Designing a nanobody against MarA

The target is the bacterial multiple antibiotic resistance protein MarA, represented by this sequence: MSRRNTDAITIHSILDWIEDNLESPLSLEKVSERSGYSKWHLQRMFKKETGHSLGQYIRSRKMTEIAQKAEGK

The binder is a nanobody (VHH) with this starting sequence: QVQLQESGGGLVQAGGSLRLSCAASGSTSRIYGMGWYRQAPGKEREFVAGILLGIKILYADSVKGRFTISRDNAKNTVYLQMNSLKPEDTAVYYCAVNRGYSISSLRDPNNPYAYWGQGTQVTVSS

This is the structural model for those sequences.
């Protein structure tokens, strides 16, 4: 048992879903629809747990995937 | 499943520099943190530096201003540039990848979500 906050479990599933969907149209709106949380609540939870913006994370992750494909991994 | 290869350790005089590398291979999806930890003889392992979610950089207070962590995302490789080395930096340095996403999980040297490399010795002589 590593966490006492259910937000931590939700954040993990959101991260895993993002990883599985990097080649799809991903946005904060899509994550909000998937999770059932408002965009505000998602961003608050994500920032609290990670120290970073979820929107910025999504964009950064997509750019990294593009770079990795260009390198041939 | 995930394999980590550390390199770059060695013997250096105080004031010198070393650059550590850690390459991750195998099943590298869903790794949300990468970091460096160290263990000196007779001491517990401690956090040195880490990168969370590919963008948030964290340092232990004892290394701020002297060490720089960086990542080559295209190669799944993290680096630790260690400058102004002191004898108290002498330790085995471990790379770890981390499926946890929180600051506290990255800073925890006993994090159950971490996969560990075998370590590389850094020795700083006076």
């Amino acid at each position: 048992m590593s966490r006492r906050n259910t937000d931590a479990i939700t954040i993990h599933s959101i991260l895993d879903w993002i990883e599985d969907n990097l080649e799809s149209p991903l946005s904060l709106e899509k994550v909000s629809e998937r999770s059932g949380y408002s965009k505000w609540h998602l961003q608050r939870m994500f920032k609290k747990e990670t120290g970073h913006s979820l929107g910025q994370y999504i964009r950064s992750r997509k750019m990294t995937e593009i770079a990795q494909k260009a390198e041939g991994k | 499943q995930v394999q980590l290869q550390e390199s770059g350790g060695g013997l250096v005089q105080a004031g010198g520099s070393l650059r550590l590398s850690c390459a991750a291979s195998g099943s590298t999806s869903r790794i949300y943190g990468m970091g460096w930890y160290r263990q000196a003889p007779g001491k517990e392992r401690e956090f040195v530096a880490g990168i969370l979610l590919g963008i948030k950089i964290l340092y232990a207070d004892s290394v701020k201003g002297r060490f720089t962590i960086s990542r080559d995302n295209a190669k799944n490789t993290v680096y630790l540039q260690m400058n102004s080395l002191k004898p108290e930096d002498t330790a085995v340095y471990y790379c770890a990848v981390n499926r946890g996403y929180s600051i506290s999980s990255l800073r925890d040297p006993n994090n159950p979500y971490a996969y560990w490399g075998q370590g590389t010795q850094v020795t700083v002589s006076s």

Residues are numbered sequentially along each chain, without an antibody numbering scheme. The site is mostly helical. It offers a largely nonpolar patch around target I11, L15, T50 and Y57, the histidines H12 and H52, and an acidic stretch formed by D16, E19 and D20. The starting nanobody meets it with all three binding loops, CDR1, CDR2 and CDR3. All structures and outcomes here are computed, and only experiments could confirm them. Each design is built on and compared with the current lead, initially the starting sequence.

1. What happens with Y32→N + G100→Y?

Result: The design scores below the current lead and has no reliable pose. In CDR1, binder Y32 rests against target H12, L15 and E19 and hydrogen-bonds to D16 and the backbone of L15 and D16. Asparagine is probably too short to do the same, though replacing the flexible CDR3 glycine may also matter.

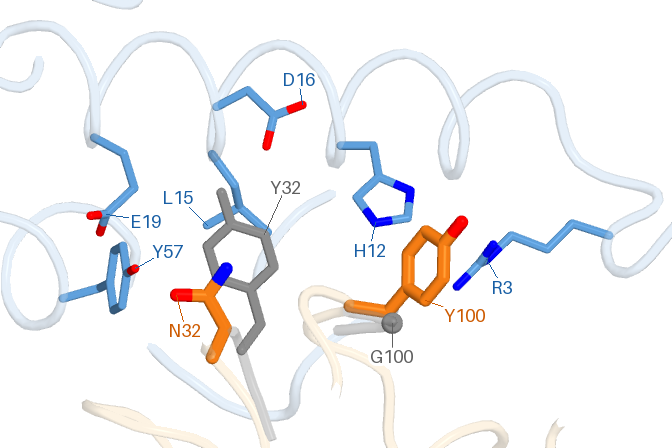
Y32→N + G100→Y overlaid on the earlier pose near target H12, L15 and D16, with old side chains gray, new ones orange and target residues blue. Only one of the repeated predictions is pictured each time, with dashes for its possible hydrogen bonds; some don't hold up in repeat predictions, and the text doesn't count them.

2. How does S102→P + I103→L fare?

Result: It underperforms in silico. In CDR3, binder S102 only grazes target E49, and binder I103 has no steady partner. Proline might restrict the loop, but the new placement is uncertain and the old contacts explain little.

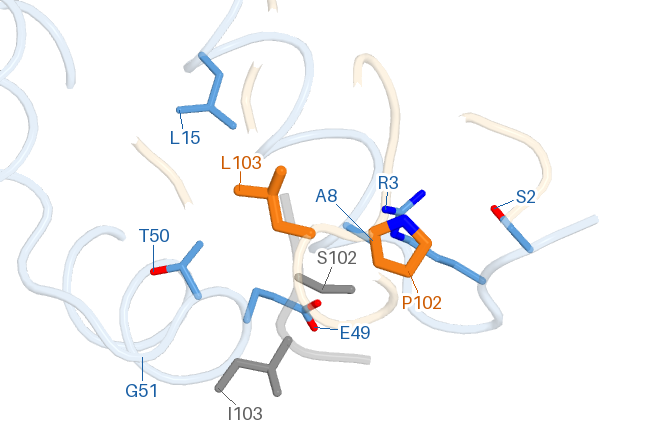
S102→P + I103→L on the earlier pose, near target A8, E49 and T50.

3. What does R30→Y + Y32→L + Y101→N do?

Result: The modelled interface deteriorates, leaving no dependable pose. Binder R30 forms salt bridges with target D16 and D20, while binder Y101 covers target I11, H12, L15, E49 and T50. That positive charge, that ring and the hydrogen-bonding hydroxyl of binder Y32 disappear together, so their effects cannot be separated.

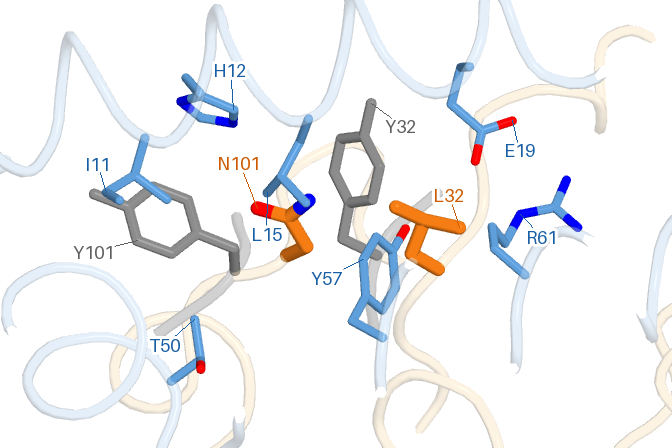
Y101→N + Y32→L on the earlier pose, near target I11, H12 and L15.

4. What about R30→K + S105→Q?

Result: The design scores about level with the current lead, which stays. Lysine keeps the salt bridge to target D20 and still touches D16 and E19, suggesting that either positive side chain suits this acidic stretch. The D16 bridge goes, as does a hydrogen bond from binder framework N76 to target Q68. Binder position 105, in CDR3, remains without a steady contact.

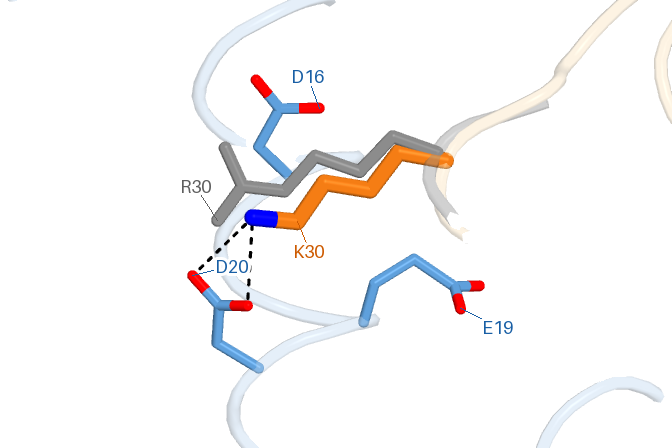
R30→K beside target D16, E19 and D20.

5. What follows from Y101→V + S105→E?

Result: The modelled interface improves, and this design becomes the current lead. The compact valine keeps target I11, H12 and L15, adds A8 and gives up E49 and T50. The glutamate forms a salt bridge with target R4, which neutral serine and glutamine cannot do.

Elsewhere, binder S102 settles against target E49, binder I103 makes a backbone-to-backbone hydrogen bond with that same residue, and binder Y113 meets target R4. The bond from binder N76 to target Q68 is lost. Removing the large ring may let CDR3 sit closer, but either edit could drive the gain.

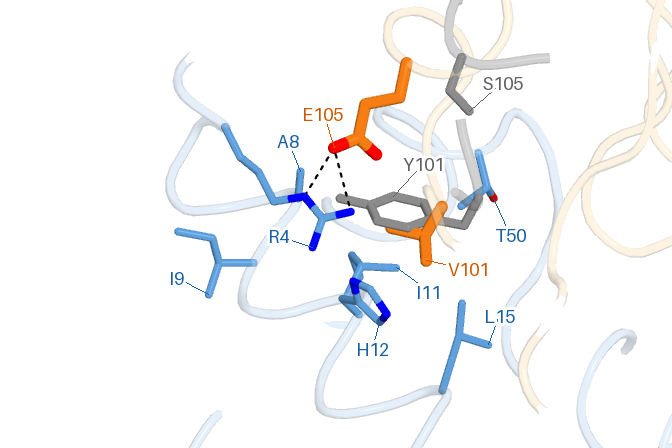
Y101→V + S105→E with target R4, A8, I11, H12 and L15.

6. How does S102→M + N110→S compare?

Result: It scores far below the current lead and cannot be placed with confidence. Methionine may be too long for the spot where binder S102 meets target E49. Binder N110, also in CDR3, has no steady target contact, but its edit could affect loop shape.

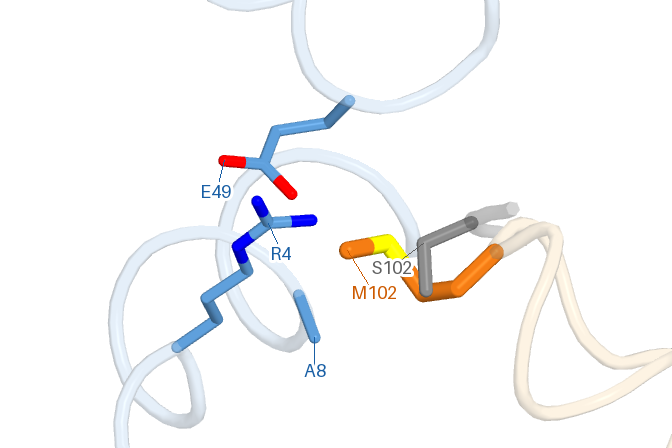
S102→M near target R4, A8 and E49.

7. What is the effect of Y32→L + I55→T?

Result: The modelled interface deteriorates sharply, and the pose is unresolved. Leucine cannot reproduce the tyrosine's hydrogen bonds to target L15 and D16. In CDR2, threonine puts a polar group where binder I55 leans on target H52. Either change could contribute.

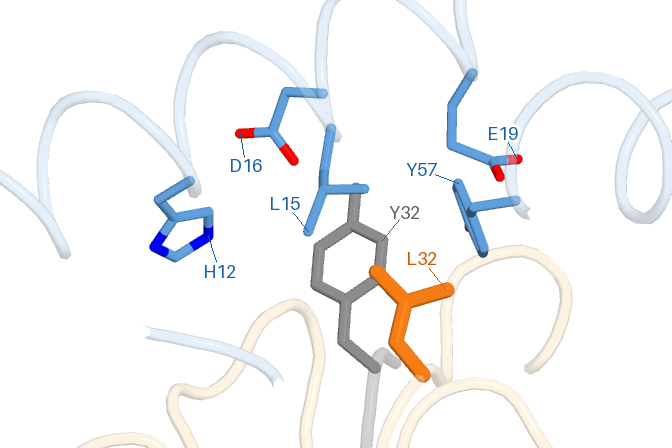
Y32→L on the earlier pose, beside target L15, D16 and E19.

8. What happens with E105→D + Y113→P?

Result: The design underperforms in silico, with no trustworthy pose. Both original binder residues engage target R4. Aspartate keeps the charge but shortens the reach, while proline removes the aromatic ring and constrains the backbone, so both may compromise that contact.

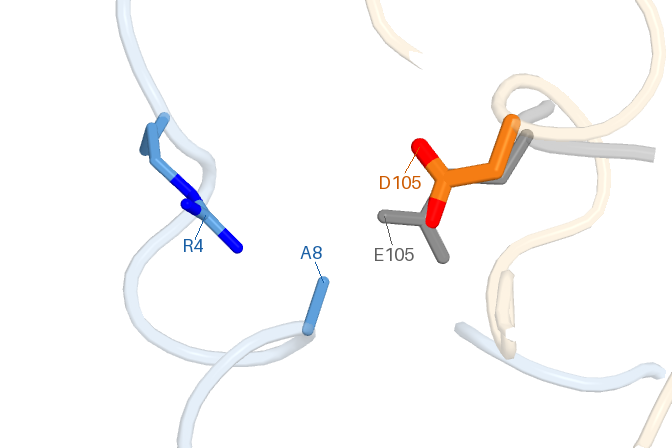
E105→D near target R4 and A8.

9. How does L52→I + S102→Q fare?

Result: It scores below the current lead. Binder L52, in CDR2, touches target T50, and binder S102 touches the neighbouring target E49. Different branching or a longer side chain may fit poorly here, though the new pose is too uncertain to tell.

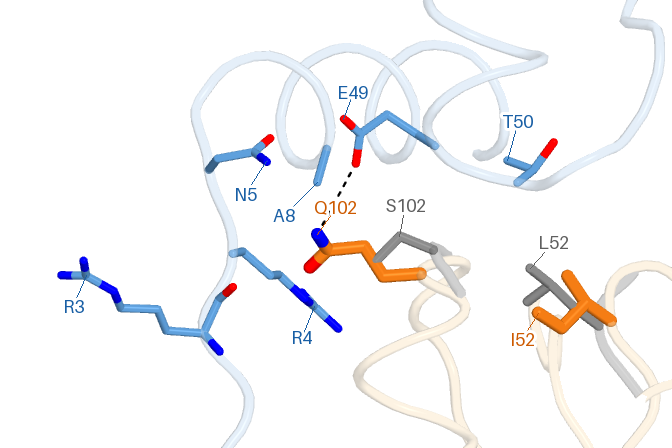
L52→I + S102→Q near target A8, E49 and T50.

10. What does K56→T + Y113→F do?

Result: This design outperforms the current lead in silico and replaces it. Where binder K56 in CDR2 lies against target G51, threonine hydrogen-bonds to the backbone of target T50. Phenylalanine keeps the contact with target R4 and adds H12, so the tyrosine hydroxyl seems dispensable. Neither edit is tested alone.

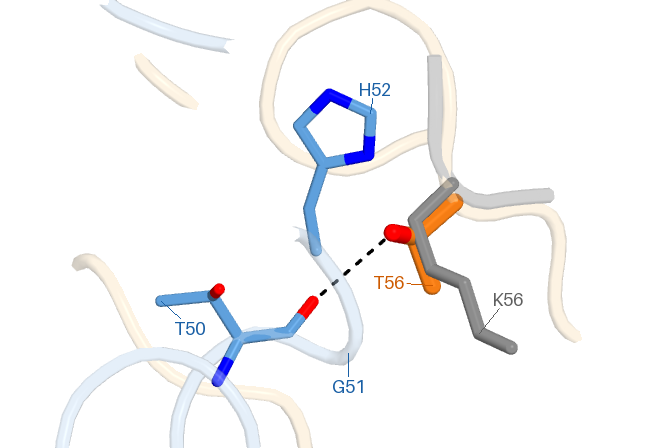
K56→T beside target T50, G51 and H52.

11. What about R30→N + I103→L?

Result: The design scores far below the current lead and lacks a convincing pose. Neutral asparagine cannot keep the salt bridges to target D16 and D20. Binder I103 touches target T50 and bonds to the backbone of target E49. Leucine could keep that bond in principle, but its shape may disturb the loop.

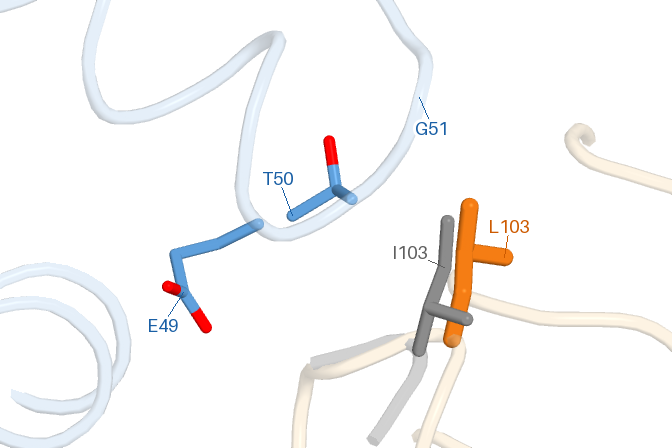
I103→L beside target E49, T50 and G51.

12. What follows from L52→F + V101→T?

Result: The modelled interface deteriorates greatly, and no clear placement emerges. Threonine is about the size of valine but brings a hydroxyl toward nonpolar target I11 and L15, where burying it may be costly. Phenylalanine could also crowd target T50.

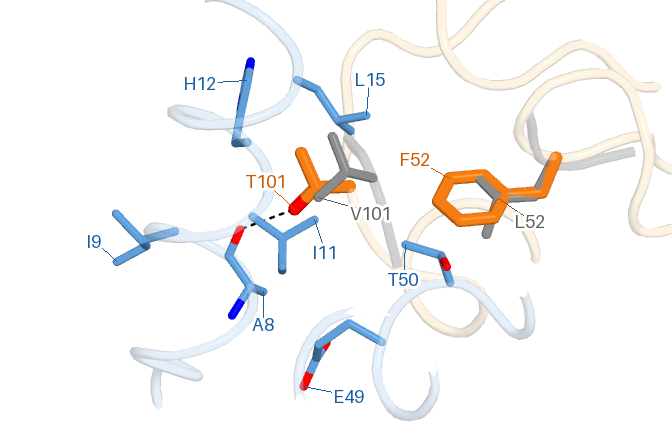
L52→F + V101→T with target I11, H12, L15 and T50.

13. How does I55→V + L58→V + S102→T compare?

Result: It scores above the current lead, and all three edits carry forward. Binder T102 keeps target E49 and adds A8, plausibly through its extra methyl group. Binder V55 still meets target H52, while binder position 58 has no steady contact before or after. Binder R30 no longer rests on target D16. The added contact may explain the gain, but no design isolates it.

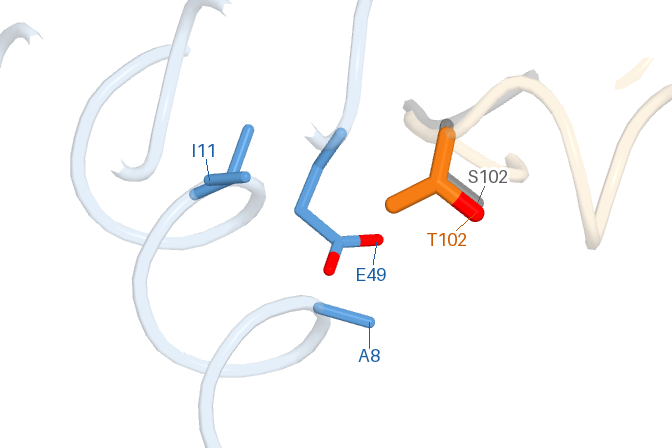
S102→T with target A8, I11 and E49.

14. What is the effect of R99→K + N110→L?

Result: The modelled interface is essentially unchanged, and the current lead stays. Arginine and lysine at CDR3 position 99 both just brush target R4 and H12, and binder position 110 remains unengaged. Binder Y32 gains a contact with target H12, without evident benefit.

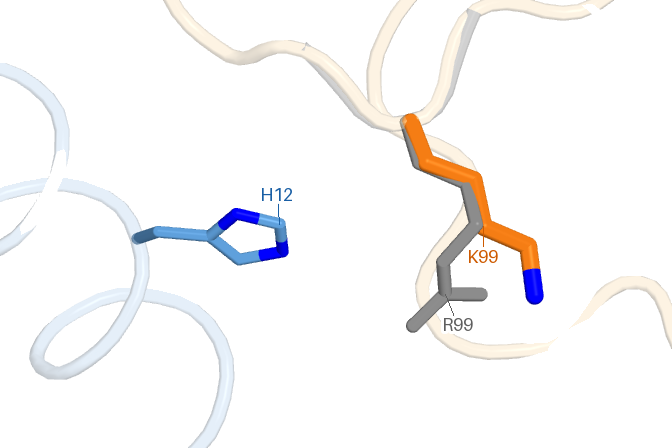
R99→K near target H12.

15. What happens with R30→Y + L53→N?

Result: The design underperforms by a wide margin in silico, and its pose is uncertain. Tyrosine gives up the charge that pairs with target D20. In CDR2, binder L53 nestles among target L15, F46, T50 and Y57, a mostly hydrophobic setting that probably suits asparagine poorly.

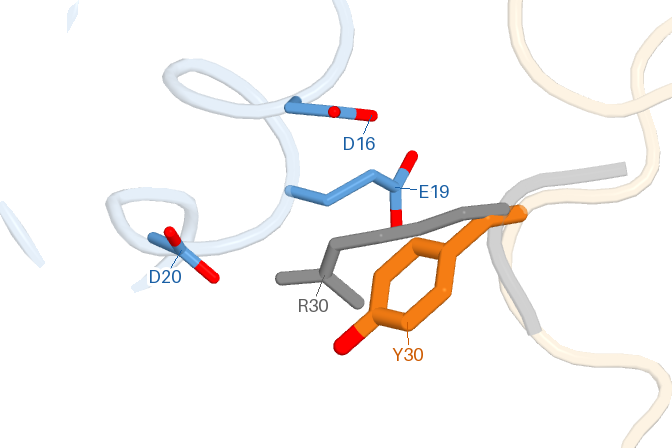
R30→Y on the earlier pose, beside target D16, E19 and D20.

16. How does T56→Q + E105→F fare?

Result: It scores far below the current lead, without a reliable placement. Phenylalanine cannot form the salt bridge to target R4, and glutamine may be too long to reproduce threonine's hydrogen bond to the backbone of target T50.

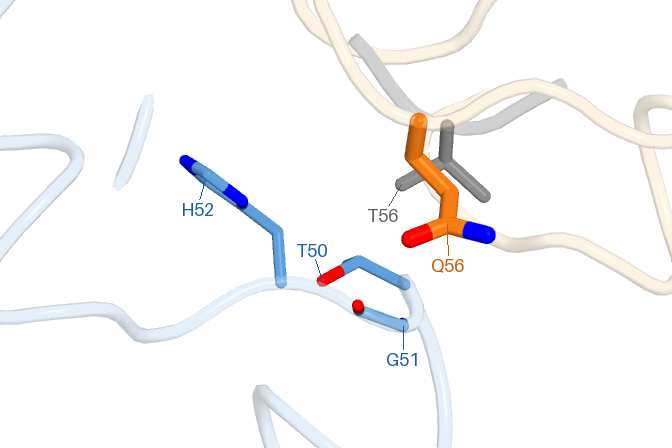
T56→Q near target T50, G51 and H52.

17. What does Y32→V + R99→E do?

Result: The modelled interface deteriorates markedly, and the nanobody shifts. Binder V32 touches target R61 in place of the tyrosine's bonds to target L15 and D16, and binder E99 has no steady partner. Binder L53 leaves target L15, F46 and T50 and picks up H52. New hydrogen bonds, from the backbone of binder S29 to target R61 and from binder T56 to target H52, apparently do not compensate.

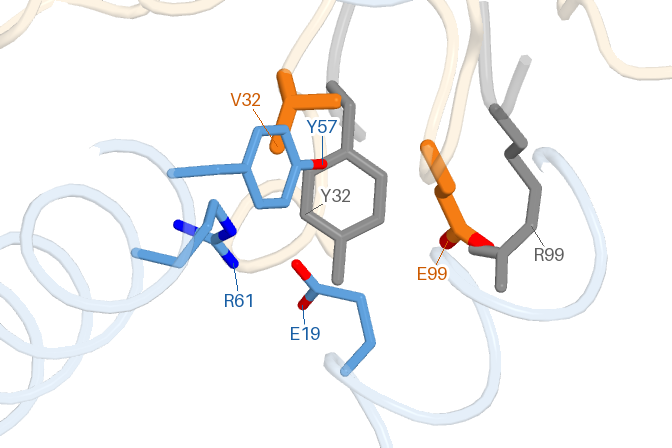
Y32→V + R99→E near target E19, Y57 and R61, with the old binder overlaid on the new pose.

The best design overall is design 13, which scores far above the start and has a moderately confident predicted interface. It carries I55→V + K56→T + L58→V + Y101→V + S102→T + S105→E + Y113→F.

Its sequence is: QVQLQESGGGLVQAGGSLRLSCAASGSTSRIYGMGWYRQAPGKEREFVAGILLGVTIVYADSVKGRFTISRDNAKNTVYLQMNSLKPEDTAVYYCAVNRGVTISELRDPNNPFAYWGQGTQVTVSS

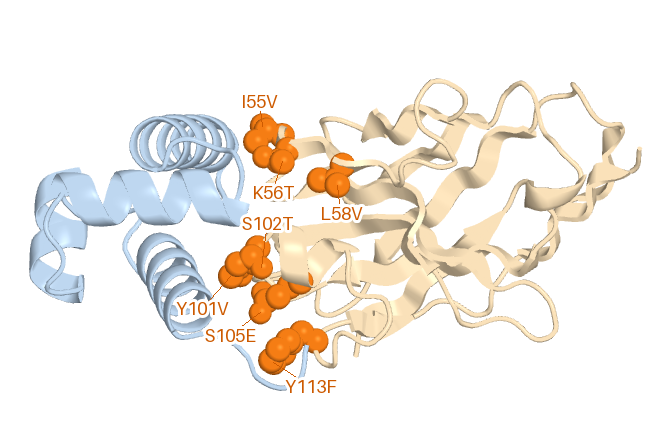
The final complex, with the target pale blue, the binder pale orange and side chains that differ from the start as orange spheres.

What does this target want from a binder? Because the edits come in groups, preferences at single positions are inferences. The predictions favor nonpolar side chains around target L15: binder L53 toward target F46, T50 and Y57, and a compact binder V101 toward target I11 and H12. Binder L52 and I103 add packing on target T50, and binder V55 on target H52.

Around this core, they favor a positive charge at binder 30 for target D20, and glutamate at binder 105 plus an aromatic ring at 113 for target R4. Hydrogen bonds to the target backbone come from binder Y32, T56 and the backbone of I103. A small side chain such as threonine at binder 102 fits against target A8 and E49.

The predictions disfavor designs that replace binder Y32, remove the charge at 30 or 105, put small polar residues at 53 or 101, swap the side chains at 52 or 103, or place proline or a long side chain at 102.